Client: The target is a DUF4258 domain-containing protein from Planctomycetota, possibly just one domain of it, and the binder is a nanobody.

Target: MPFYRYQWTRESEVHLAENGVTPEDFEEVVGDPDWVQSSRTTGRPIAFGATTTGKYLACVYELLDEVTVLPITAYEPDEG

Starting nanobody: QVQLVESGGGLVQPGGSLRLSCAASGFTSKHITMGWFRQDPGKEREFVAALLWKYGITAYADSVKGRFTISRDNAKNTLYLQMNNPKPEDTAVYYCARKKGGGGQYDVESYAYWGQGTQVTVSS

This is the structural model for those sequences.
């Protein structure tokens, strides 16, 4: 697994905080995912996984290059 | 202590069907991706299908898409692989596996817990 660099923006930090997700939570999931897929609407990768704080998250991001992640949003997914 | 036990393997004719089962026990973790892999003698294990347990999201190898279906029974804590329209090239030992981290759902190295395997033979 590559070691990612994360380019957090004010917008993404605020958006995640509204969903109760910290940058540390996000980075735990993206850096060691349980599952990865592409968004059907945007093509952005979505990483799923658990955090050490006990959350299970879907984390949406873009890869700006091979090692640079732009966080977009994160949420606790609903059972389908 | 995670335990995975496969069953349901055997001989099947081309165009028939067979359902593999994997009884899972000993886990309470939120890491819930499980999958099926298969192996020919002398070759590496090949990804077949995976399921994100809680959410029912699935992925398939291109070679089995449309023919095999992965599913689960949450009450029985059991993962299934329904093999429809099998071909001779599907002959292999099939392994149930559970992910523990690392890469994505396709990467065999990200799975740390494995069953003993069940032989599937598709007659020629």

Where is the site?

Consultant: It spans target strand residues D34, W35, V36, Q37, F48, A50 and Y56, and loop residues D32, P33, P77 and D78. Numbering is sequential along each chain, not by an antibody scheme. All structures and changes in binding here come from computation, not measurement.

Client: What does H31Y do in CDR1? The histidine only grazes target D34.

Consultant: Predicted binding is much stronger, making this the best design so far. Tyrosine rests against target D32 and D34 and hydrogen-bonds to D32, while binder K30 gains a salt bridge to D32. The longer, hydroxyl-tipped side chain probably reaches this acidic patch better.

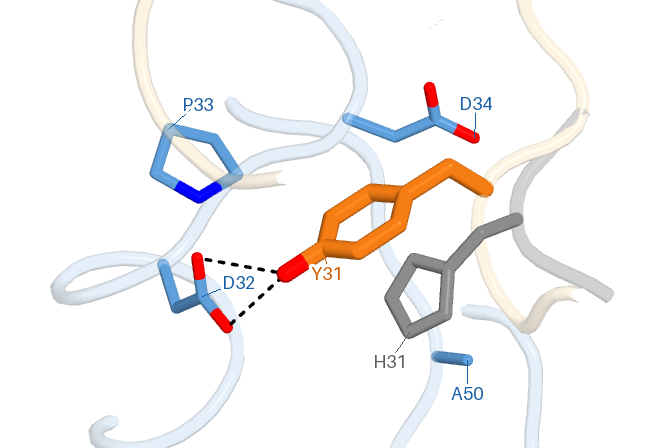
H31Y near target D32 and D34, with the old side chain gray, the new one orange and target residues blue. The close-ups each come from a single predicted structure, whose polar contacts are dashed; the description keeps to bonds found in a majority of the models.

Client: And Y31R, I32D, G101K and G102N? Y31 and the G102 backbone bond to target D32, I32 contacts target D34 and Y56, and G101 has little contact.

Consultant: That scores far below the best design so far. Binder R31 shifts to target Y56 and N102 bonds to target D32, but the new aspartate has no steady partner. Adding an acid beside an acidic patch may contribute.

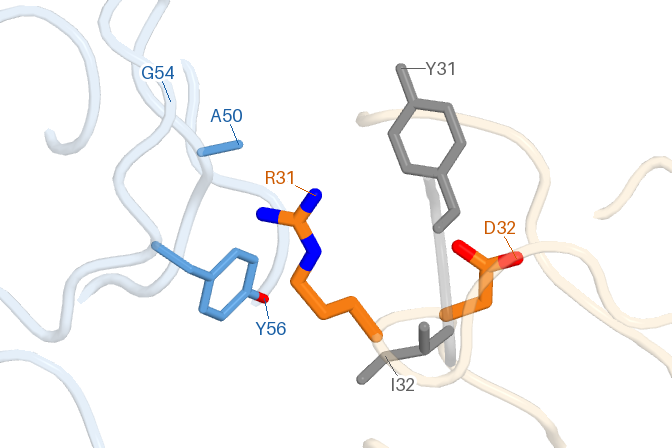
Y31R and I32D near target A50 and Y56, with the old binder laid onto the new pose.

Client: What about L52H, G101R and G103K? L52, in CDR2, lies against target W35 and F48; both glycines skim target P33.

Consultant: The predicted effect is strongly negative. No reliable binding arrangement emerges, so contacts cannot tell us why.

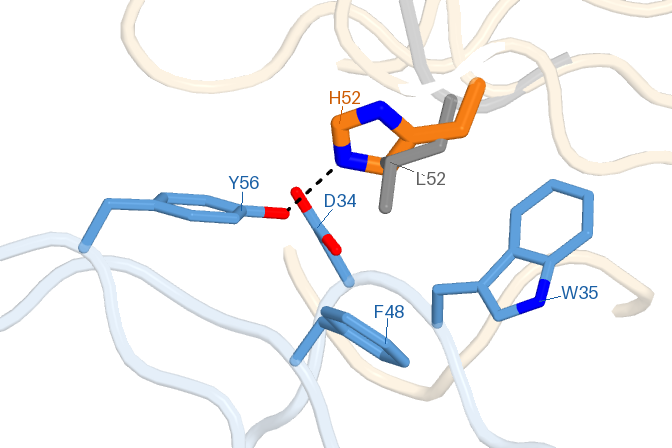
L52H beside target W35 and F48.

Client: Suppose we combine Y31E, L51I and L52W. Y31 touches target D32 and D34, L51 brushes target W35, and L52 meets W35 and F48.

Consultant: Predicted binding is far weaker, and the nanobody's placement is uncertain. Charge repulsion at 31 and crowding at 52 are both plausible.

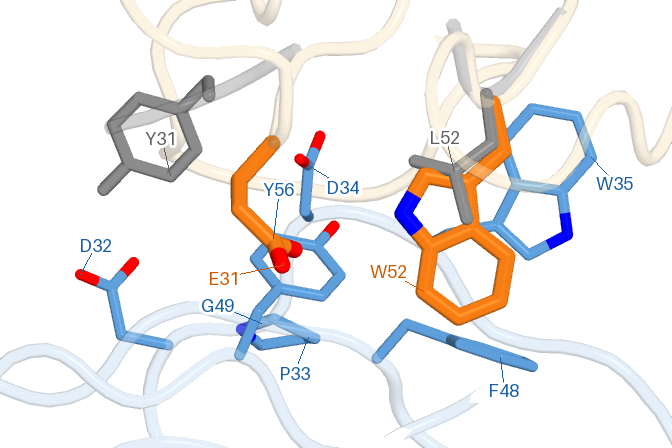
L52W and Y31E near target D32, W35 and F48, with the variant laid onto the earlier design's pose.

Client: What does L52H do alone, replacing the leucine against target W35 and F48?

Consultant: It is predicted to be very harmful, with no dependable bound structure. Those aromatic rings probably suit a nonpolar leucine better than a polar histidine.

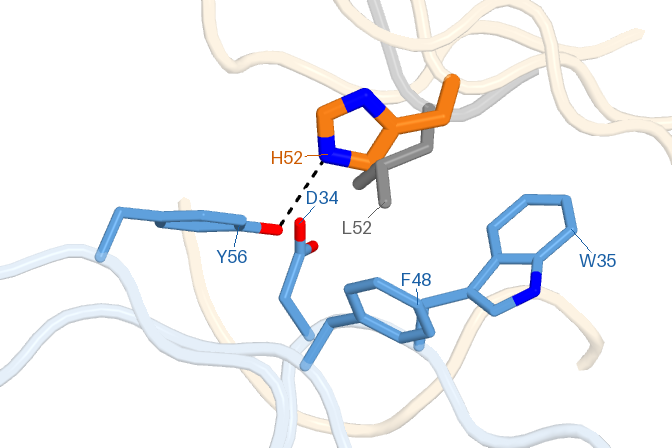
L52H with target W35, F48 and Y56.

Client: How about L52R, Y55L and A59D? L52 and A59 touch target W35, while Y55 lies along target Y56 and P77 through E79.

Consultant: This variant scores far below the best design so far and cannot be placed reliably. Burying charges around target W35 may be costly.

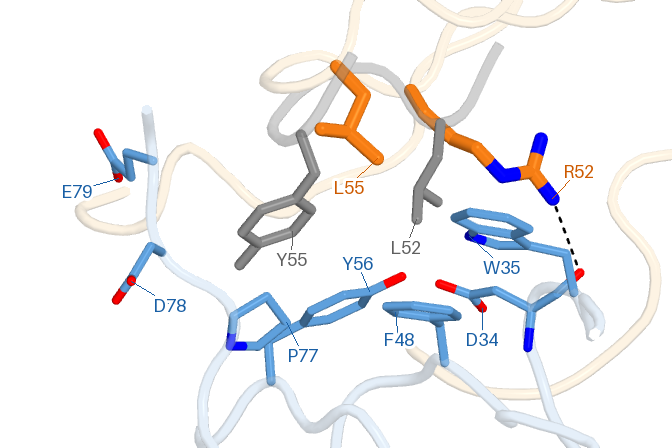
L52R and Y55L near target W35, F48 and P77.

Client: And L51I, L52F, G102A and G103H? L52 contacts the target's aromatic pair, G102 bonds to target D32, and the others have only glancing contacts.

Consultant: It is predicted to bind much more weakly. With no trustworthy structure, the cause stays open.

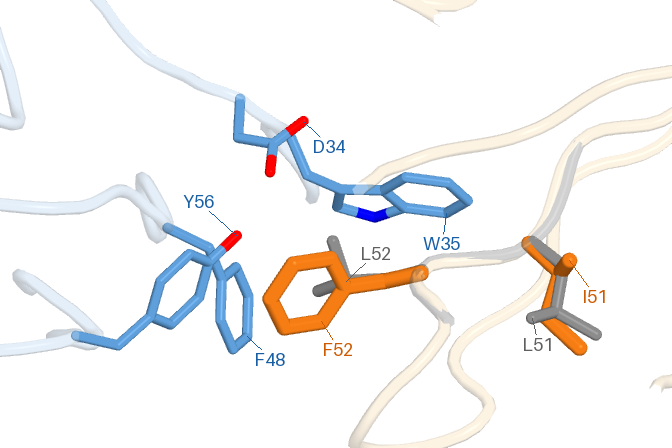
L52F and L51I near target W35 and F48, with the variant laid onto the earlier design's pose.

Client: What of T33V, I57L and G101R? T33 hydrogen-bonds to target D34 and touches W35, I57 meets target W35 and F48, and G101 skims target D32 and P33.

Consultant: The predicted effect is positive, and all three carry forward. V33 gives up the hydrogen bonds but keeps target W35, and L57 adds target Q37. R101 forms a salt bridge with target E28 and bonds to the backbone of target A50. Arginine plausibly suits this acidic surface, though this variant cannot apportion credit.

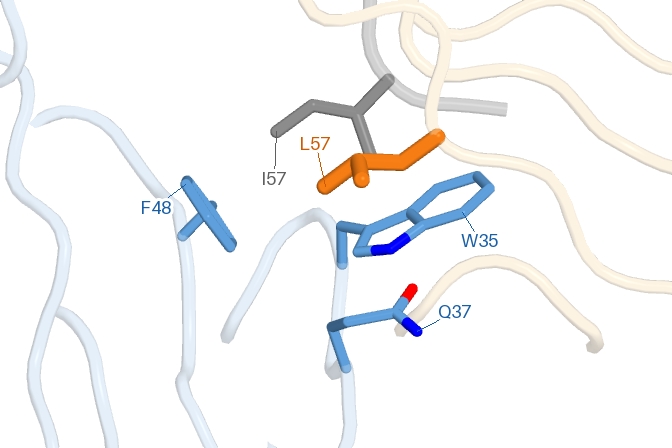
I57L beside target W35, Q37 and F48.

Client: What happens with Y55F? The tyrosine now touches target P77 and bonds to the backbone of target D78.

Consultant: It is predicted to bind more tightly and becomes the best design so far. F55 loses the hydrogen bond but nestles against target F48 and P77, suggesting that nonpolar contact matters more here than the hydroxyl.

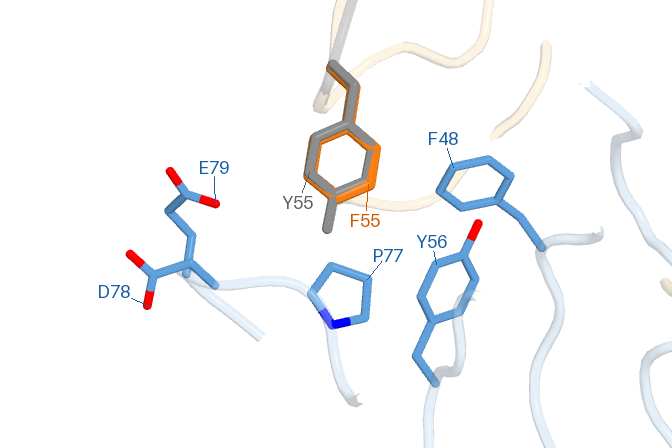
Y55F near target F48, P77 and D78.

Client: And K100E in CDR3? The lysine hardly reaches target D34.

Consultant: That is predicted to be harmful. Glutamate finds no lasting partner, and binder F55 loses target F48. Reversing a charge near the acidic patch may be responsible.

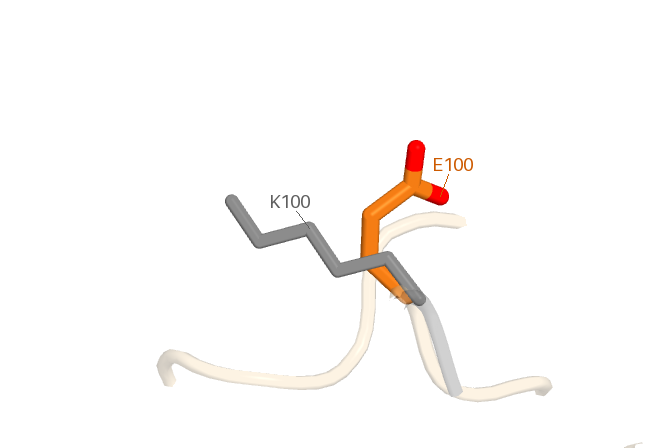
K100E, with no target residue close enough to draw.

Client: What about G102D? The glycine's backbone now bonds to target D34.

Consultant: Predicted binding is much weaker. The aspartate sits against target D32, and binder G103 and G104 lose their backbone bonds to target P33. Repulsion between the acids probably displaces the loop.

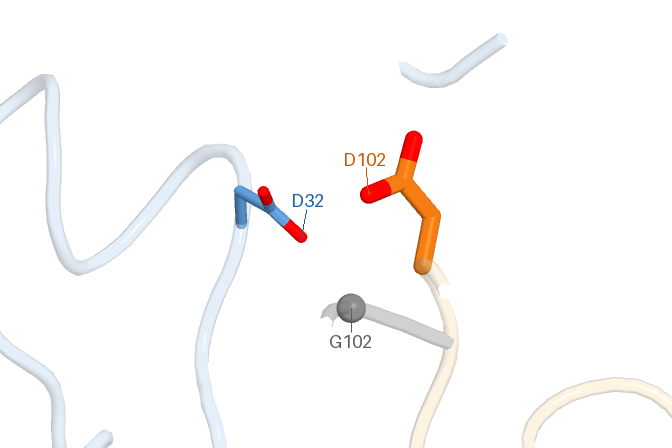
G102D beside target D32, with the old binder laid onto the new pose.

Client: How does F55K fare, replacing the ring against target F48 and P77?

Consultant: It scores below the best design so far. Lysine only brushes those residues, presumably lacking the ring's broad nonpolar face.

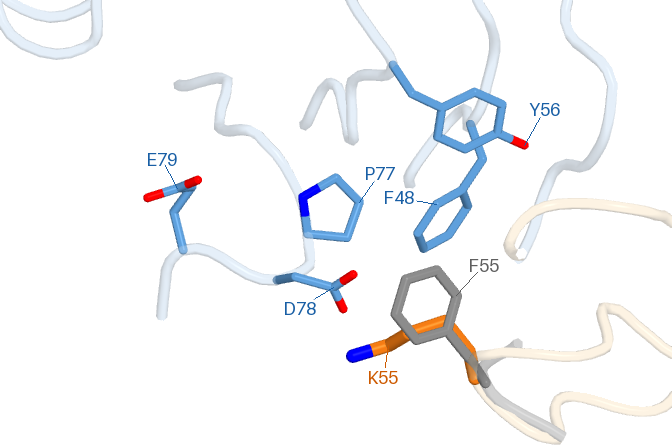
F55K near target F48 and P77.

Client: And I32F, L52H and G103K? I32 now has no steady contact, L52 touches target W35 and F48, and G103's backbone bonds to target D32 and P33.

Consultant: The predicted effect is negative. F32 stays unengaged and K103 keeps the backbone bonds. H52 retains target W35 and bonds to target Y56 but loses F48, which may be a poor trade.

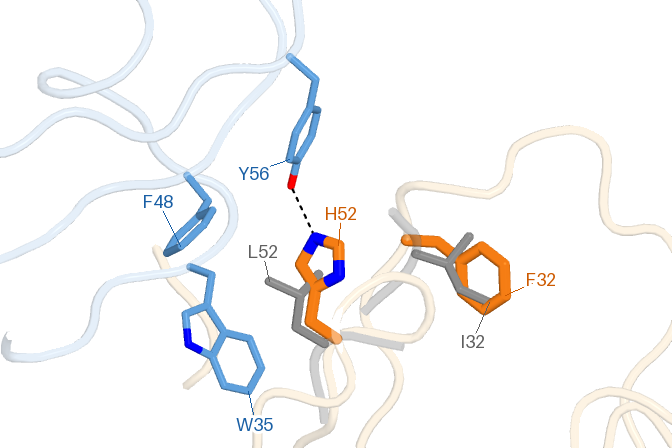
L52H and I32F with target W35, F48 and Y56.

Client: What about binder A50G, L57M and G104Q? The alanine touches target W35, L57 meets W35 and F48, and G104 bonds backbone to backbone with target P33.

Consultant: Together they are predicted to be very harmful. M57 keeps both aromatic contacts, but G50 scarcely reaches target W35, and Q104 swaps its bond for contact with target V36. Less cover on W35 and a shifted CDR3 could both matter.

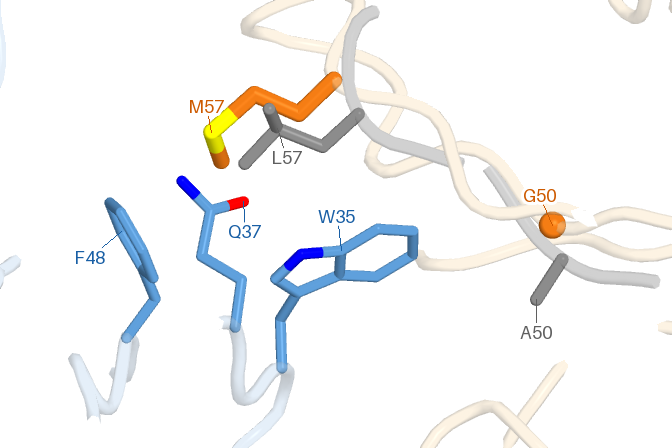
L57M and A50G near target W35, Q37 and F48.

Client: And L52M, G102T and G104D? The leucine contacts target W35 and F48; the glycines bond to target D34 and P33, respectively.

Consultant: This variant is predicted to bind far more weakly. M52 loses target F48, T102 bonds to target D32 instead, and D104 leans on target V36. The new contacts apparently cannot replace the lost packing and backbone bonds.

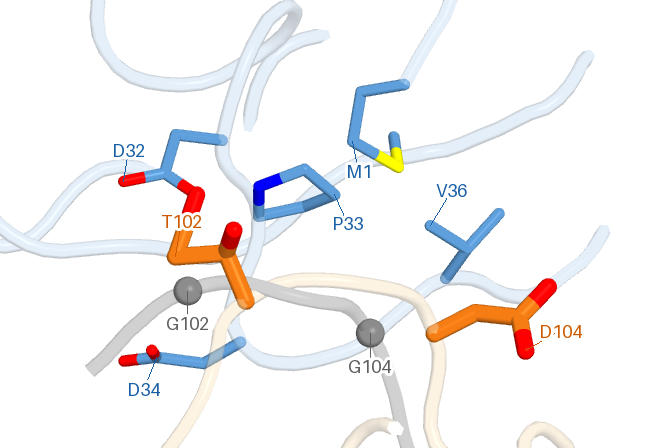
G102T and G104D near target D32, P33, D34 and V36.

Client: What if R101G restores the glycine? The arginine bonds to the backbone of target A50.

Consultant: The predicted effect is strongly negative, which isolates arginine's value in this design. Glycine only grazes target D34, and binder G102 and G103 lose backbone bonds to target D34 and P33. Arginine probably anchors the neighboring loop.

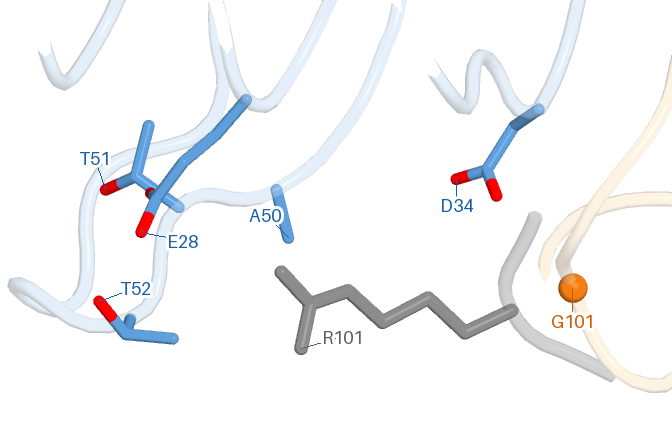
R101G near target E28, D34 and A50.

Client: How about S29G, I32F, K100E and V108I? K100 brushes target D34, and the rest have no steady contact.

Consultant: The combination is predicted to be helpful, and all four carry forward. None of the new residues holds onto the target, but binder K99 gains a bond to the backbone of target D34, and R101 a salt bridge to D34. The effect may be indirect: contacts don't explain why K100E scores lower alone yet is accommodated here.

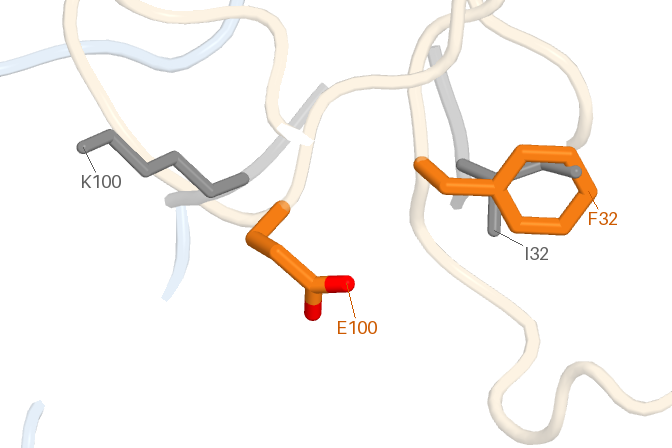
K100E and I32F, with no target residue close enough to draw.

Client: And L52V, T58L, R101F and G102K? L52 meets target W35 and F48, T58 skims W35, and R101 and G102 both engage target D34.

Consultant: That scores far below the best design so far, with no reliable placement. Disturbing the aromatic and acidic contacts together is a possible cause.

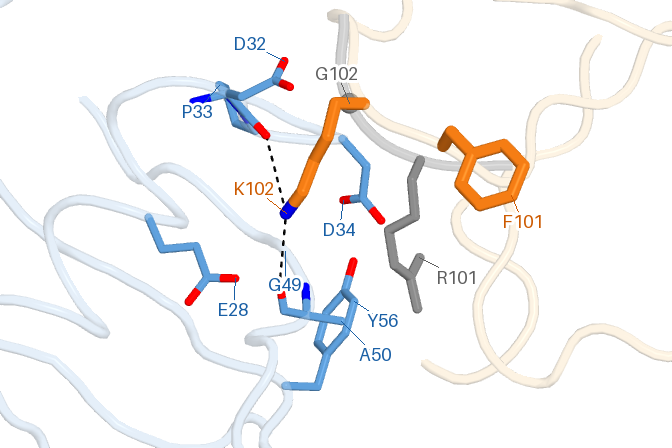
G102K and R101F near target D32, D34 and A50.

Client: What do Y31V, L57T and T58D do? Y31 now rests on target Y56, L57 on target W35, Q37 and F48, and T58 grazes W35.

Consultant: Predicted binding is weaker. V31 and D58 keep similar contacts, while T57 bonds to target Q37. Both T57 and binder F55 lose target F48, which may explain the drop.

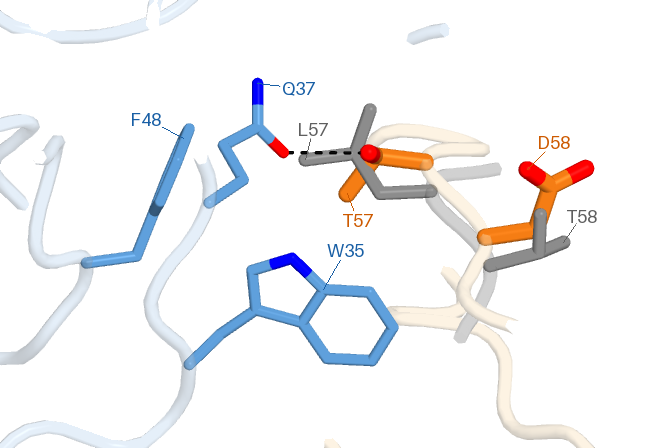
L57T and T58D near target W35, Q37 and F48.

Client: Which design is best overall?

Consultant: The one carrying S29G, H31Y, I32F, T33V, Y55F, I57L, K100E, G101R and V108I. Its predicted binding is much stronger than the start's, and its interface is modelled with confidence.

Its sequence: QVQLVESGGGLVQPGGSLRLSCAASGFTGKYFVMGWFRQDPGKEREFVAALLWKFGLTAYADSVKGRFTISRDNAKNTLYLQMNNPKPEDTAVYYCARKERGGGQYDIESYAYWGQGTQVTVSS

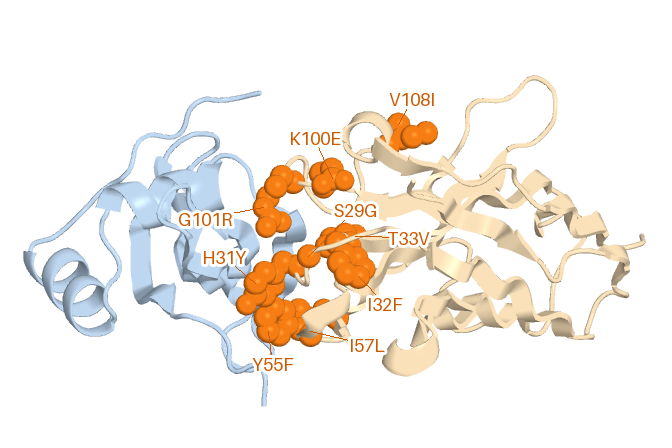
The final complex, with the target pale blue, the binder pale orange and side chains that differ from the start as orange spheres.

Client: So what does this target want from a binder?

Consultant: The predictions favor nonpolar cover for target W35, supplied by binder V33, A50, L52, L57 and A59, with both leucines also reaching target F48. They favor phenylalanine at binder 55, against target F48 and P77, and tyrosine over histidine at 31. In CDR3, they favor arginine at 101 beside the target's acids, then glycines at 102 to 104, whose backbones bond to target D32, P33 and D34. Binder K99 and Q105 add bonds to the target's backbone.

They argue against an acid at binder 102, lysine at 55 and removing R101. Every variant replacing L52 or one of those three glycines also scores lower, although most carry other substitutions too.